Engineer: The target is a bacterial protein containing a putative restriction endonuclease domain: MLKEDDRVELIEGRMYEMTPIGLRHMALVKRLGMFFSKQAGDKFIVGIQDGIRLSEYIEVYPDITILKFKDDFYVKGYPDPENDILLIIEVADKSLKYDRDRKLPLYAGAKVLEVWIVNLQEGVVEVYQYPDSKKKEYTLIRRVSGGEIKPLKLEDITLLLTQITQILKPNNG

The starting design is a 67-residue minibinder: SRLVEAFEREIKEIARESKTLREFSRRGARLFKRVVGLAKDEDEGLELGDRAEETAREFVRRQEAAQ

How does it sit?

Analyst: Binder helix 1 lies by target D5, R7 and I11. Helix 2 crosses target Y57, E59 and Y61 toward K94, while helix 3 follows target K97, Y98 and R102 and ends at Y57. Every structure and binding effect here is a computed estimate, not a measurement.

Engineer: What does the first round, R2→E, do?

Analyst: Predicted affinity falls sharply. Binder R2, in helix 1, forms a salt bridge with target D5; glutamate keeps no stable contact. Losing that charge pair may be costly in this design.

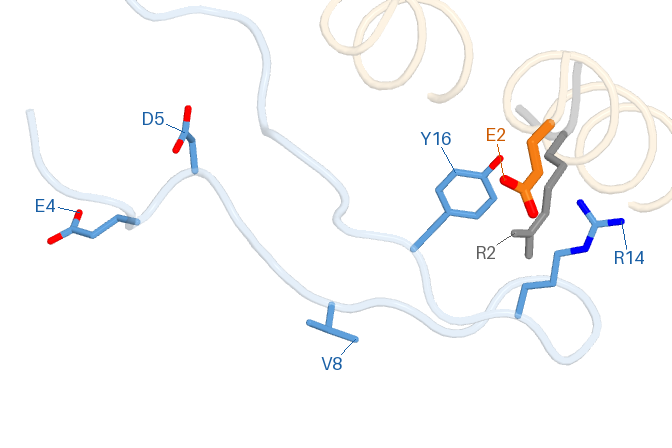
R2→E near target E4, D5 and V8, with the old side chain gray, the new one orange and target residues blue. Dashes in these pictures mark polar contacts in a single prediction; a bond that most other predictions lack is treated as absent in the text.

Engineer: And A29→I, in helix 2?

Analyst: It is predicted to be strongly deleterious. Alanine rests against target Y61, and with isoleucine the binder cannot be placed reliably. The branched side chain may not fit.

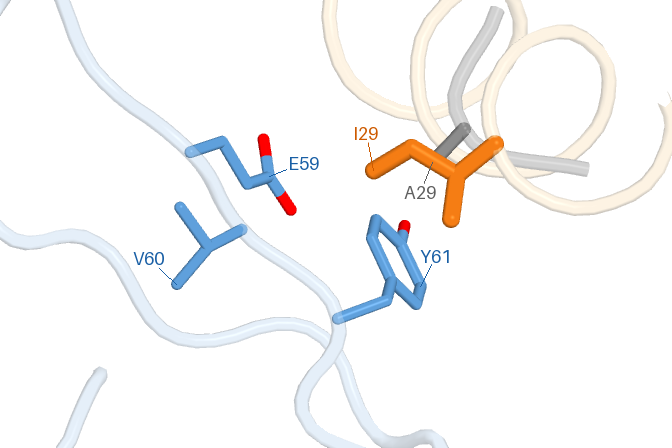
A29→I beside target E59, V60 and Y61.

Engineer: What about L38→E, D43→F and L46→A together?

Analyst: The variant is predicted to bind much worse, and its position is uncertain. Originally, binder L38 touches target R7 and T19, D43 pairs with target K97, and L46 covers target K97, Y98 and R102. Greasy contacts and a salt bridge are at stake together, so the blame cannot be divided.

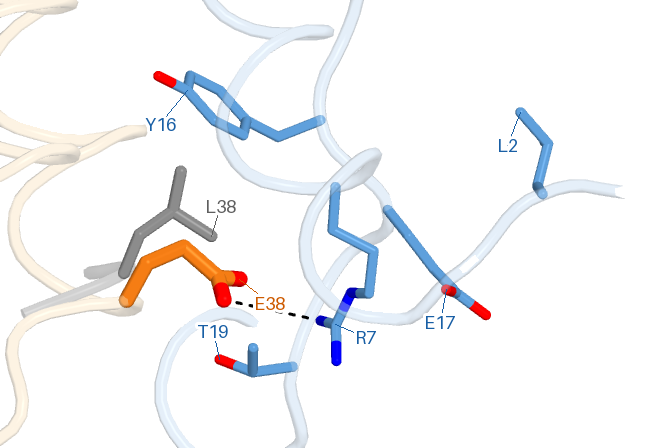
L38→E near target R7, Y16 and T19.

Engineer: How does E64→R fare, late in helix 3?

Analyst: Predicted affinity rises, making this the best design so far. Glutamate lies against target Y57 and hydrogen-bonds to it; arginine keeps only the packing. Its long, positive side chain may suit the aromatic ring better.

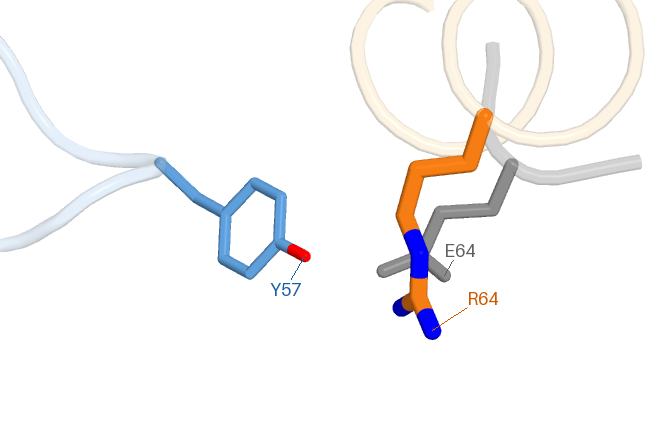
E64→R beside target Y57.

Engineer: On that background, what of E13→H, R22→M and A39→I?

Analyst: They are predicted to be very deleterious, leaving no dependable placement. Binder E13 has no lasting contact, but R22 forms a salt bridge with target E59 and a hydrogen bond with target Y78, which methionine cannot reproduce. Binder A39 nestles against target K94, where isoleucine may crowd.

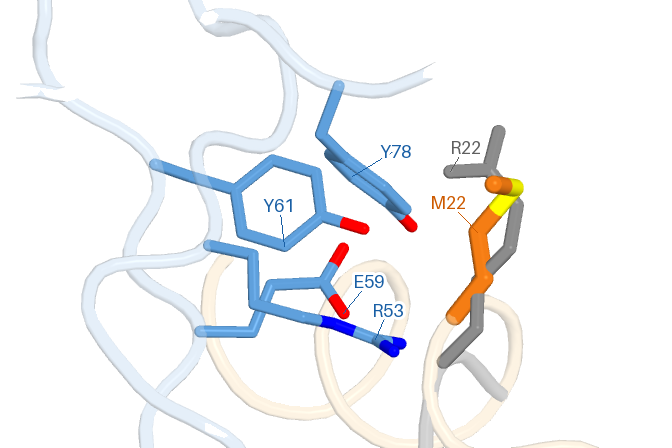
R22→M near target E59, Y61 and Y78.

Engineer: And A39→G, L46→M and D50→N?

Analyst: Predicted affinity falls steeply. Glycine keeps the backbone hydrogen bond to target K94 but loses alanine's packing. Methionine retains leucine's partners and adds target D101. Asparagine reduces the salt bridge with target R102 to a hydrogen bond. Lost packing or charge could outweigh the addition.

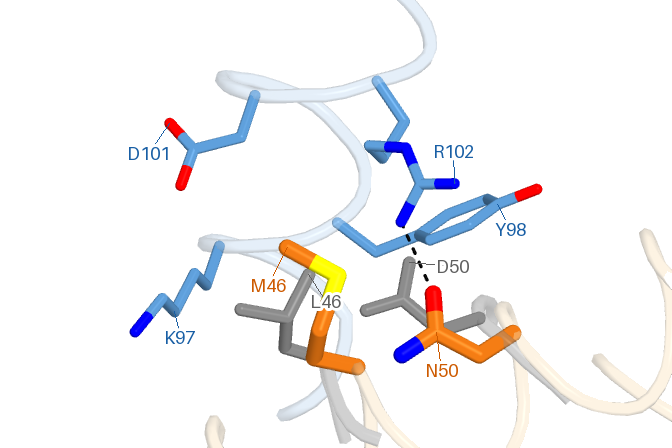
L46→M and D50→N by target K97, Y98, D101 and R102.

Engineer: What does R2→E do with R64 present?

Analyst: Again the design is predicted to bind far worse. Arginine touches target E4 and pairs with target D5, whereas glutamate only grazes target R14.

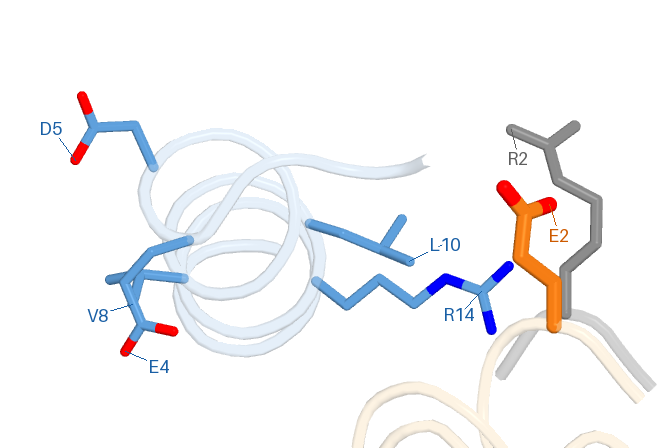
R2→E near target E4, D5 and R14.

Engineer: How about R34→Q, V36→I and E42→G?

Analyst: A large fall in affinity is predicted, with no trustworthy binding arrangement. Binder R34 merely skims the target, but V36 sits against target K94 and S95, and E42 meets target K97 and hydrogen-bonds to target Q121. Crowding by isoleucine or helix loosening by glycine could contribute.

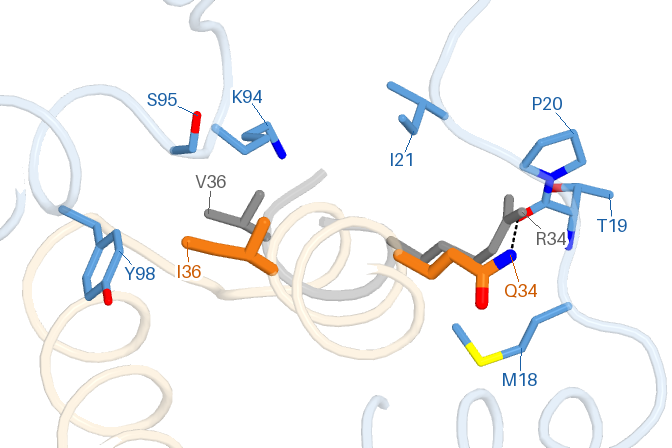
R34→Q and V36→I near target T19, I21, K94 and S95.

Engineer: And G45→V alone, in helix 3?

Analyst: That is predicted to be highly deleterious. Glycine hardly reaches target K94 and Y98; valine presses against both and target S95. New contacts appear elsewhere, but binder V36 and A39 lose their packing, suggesting that valine wedges its neighbors away.

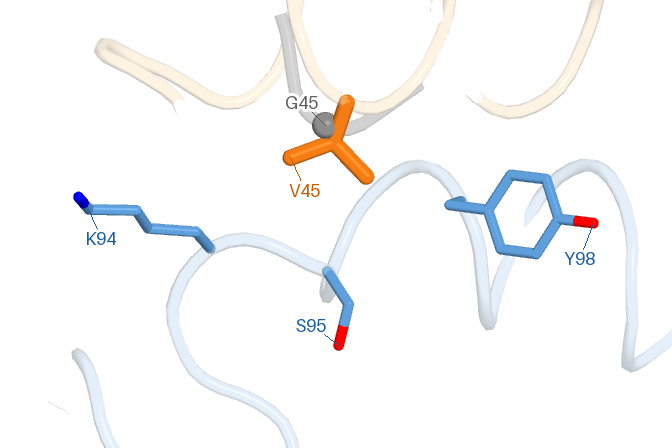
G45→V among target K94, S95 and Y98.

Engineer: What happens with R26→F, A39→Y and E53→H?

Analyst: Predicted affinity falls a long way, and the docking becomes unreliable. Beforehand, binder R26 leans on target Y61, A39 on target K94, and E53 hydrogen-bonds to target Y98. Tyrosine may be too bulky for the loop at 39, though nothing isolates it.

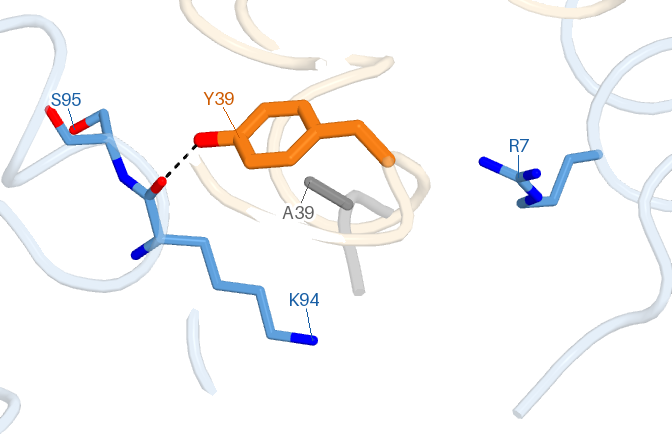
A39→Y near target R7, K94 and S95.

Engineer: And R26→L, R27→I and E42→D?

Analyst: This design is predicted to bind much worse. Leucine preserves contact with target Y61, and neither residue at 27 holds the target. Aspartate keeps target K97 and gains K94 but loses Q121, perhaps through its shorter reach. The other substitutions may matter too.

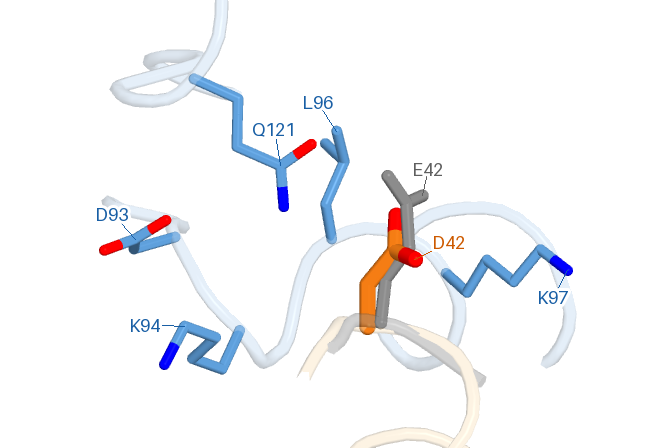
E42→D by target K94, K97 and Q121.

Engineer: What about E53→D, in helix 3?

Analyst: It is predicted to be beneficial and joins R64 in the best design so far. Both acids lie against target Y98 and hydrogen-bond to it, so the contacts do not explain the gain.

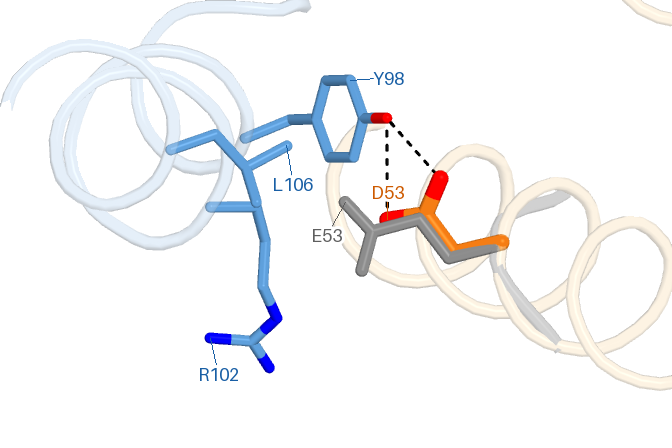
E53→D near target Y98, R102 and L106.

Engineer: What does L46→N do?

Analyst: Predicted affinity falls heavily. Leucine spans target K97, Y98 and R102; asparagine keeps only K97, which binder E42 stops touching. A new salt bridge from binder D53 to target R102 does not compensate. The ring and long side-chain stems here probably need nonpolar cover.

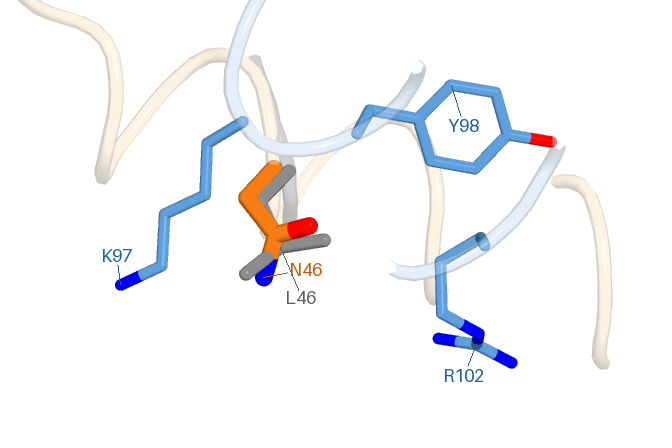
L46→N against target K97, Y98 and R102.

Engineer: And S25→T, F32→M and K40→W?

Analyst: The combination is predicted to be severely deleterious, with no credible placement. Binder S25 abuts target E59, F32 lies against target S95 and Y98, and K40 brushes target R7 and K94. Losing the ring at 32 or adding bulk elsewhere could be responsible.

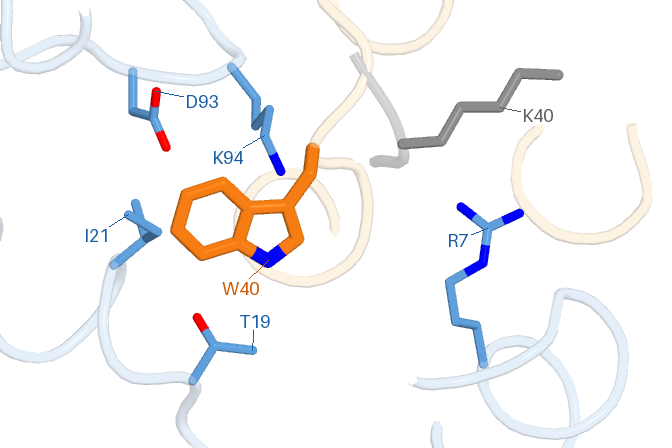
K40→W, overlaid on the earlier design's pose, near target R7, D93 and K94.

Engineer: How do E42→N, L46→F and D53→L fare?

Analyst: They are predicted to bind worse. Asparagine hydrogen-bonds to target Q121 but lacks glutamate's contact with target K97. Phenylalanine keeps leucine's partners and adds target D101. Leucine at 53 trades target Y98 for L106. The lost contacts may outweigh these gains and new salt bridges to target R14.

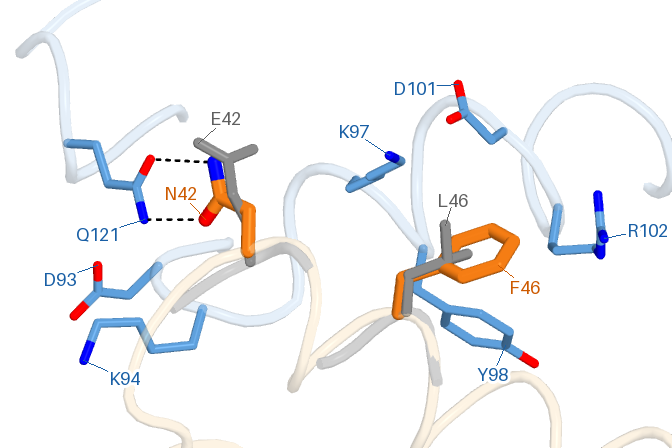
L46→F and E42→N near target K97, Y98, R102 and Q121.

Engineer: And R2→E with G37→A and K40→P?

Analyst: Predicted affinity rises, and all three carry forward. Position 2 loses target E4, D5 and V8, and several binder contacts with target R7 vanish. Alanine lightly touches target I21 and G22 as well as glycine's partner K94; proline grazes K94, as lysine does. The contacts do not explain the gain, but alanine may steady helix 2 and proline the following loop. Since R2→E alone is predicted to hurt earlier designs, its effect may depend on context.

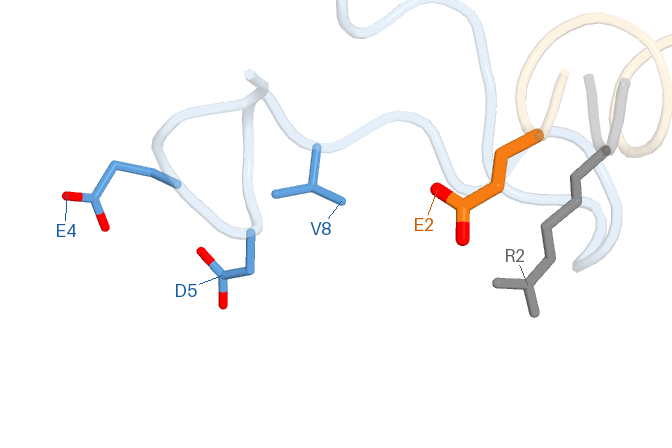
R2→E near target E4, D5 and V8.

Engineer: Which design is best overall?

Analyst: That one, with R2→E, G37→A, K40→P, E53→D and E64→R. It has a confidently modelled interface and is predicted to bind far better than the start: SELVEAFEREIKEIARESKTLREFSRRGARLFKRVVALAPDEDEGLELGDRADETAREFVRRQRAAQ

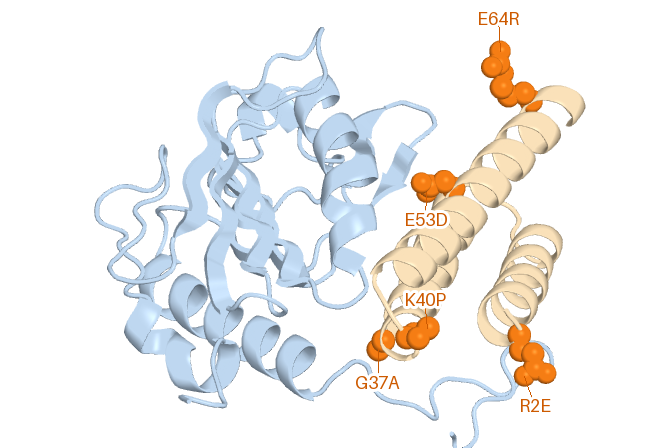
The final complex, with the target pale blue, the binder pale orange and side chains changed from the start as orange spheres.

Engineer: What does this target want from a binder?

Analyst: The predictions favor nonpolar cover of target K94 through R102, from binder F32, V36 and especially L46. Around it sit acids: binder E42 by target K97 and Q121, D43 by K97, D50 by R102, and D53 by Y98, where aspartate outperforms glutamate. Binder R64 suits target Y57, while R22, R26 and K33 meet target E59, Y61 and D63, respectively.

They favor small residues at binder 29 and 45, and probably 39, with alanine at 37 and proline at 40 supported only in combination. Avoid branched bulk at those tight sites, asparagine at 46, and an isolated charge reversal at 2.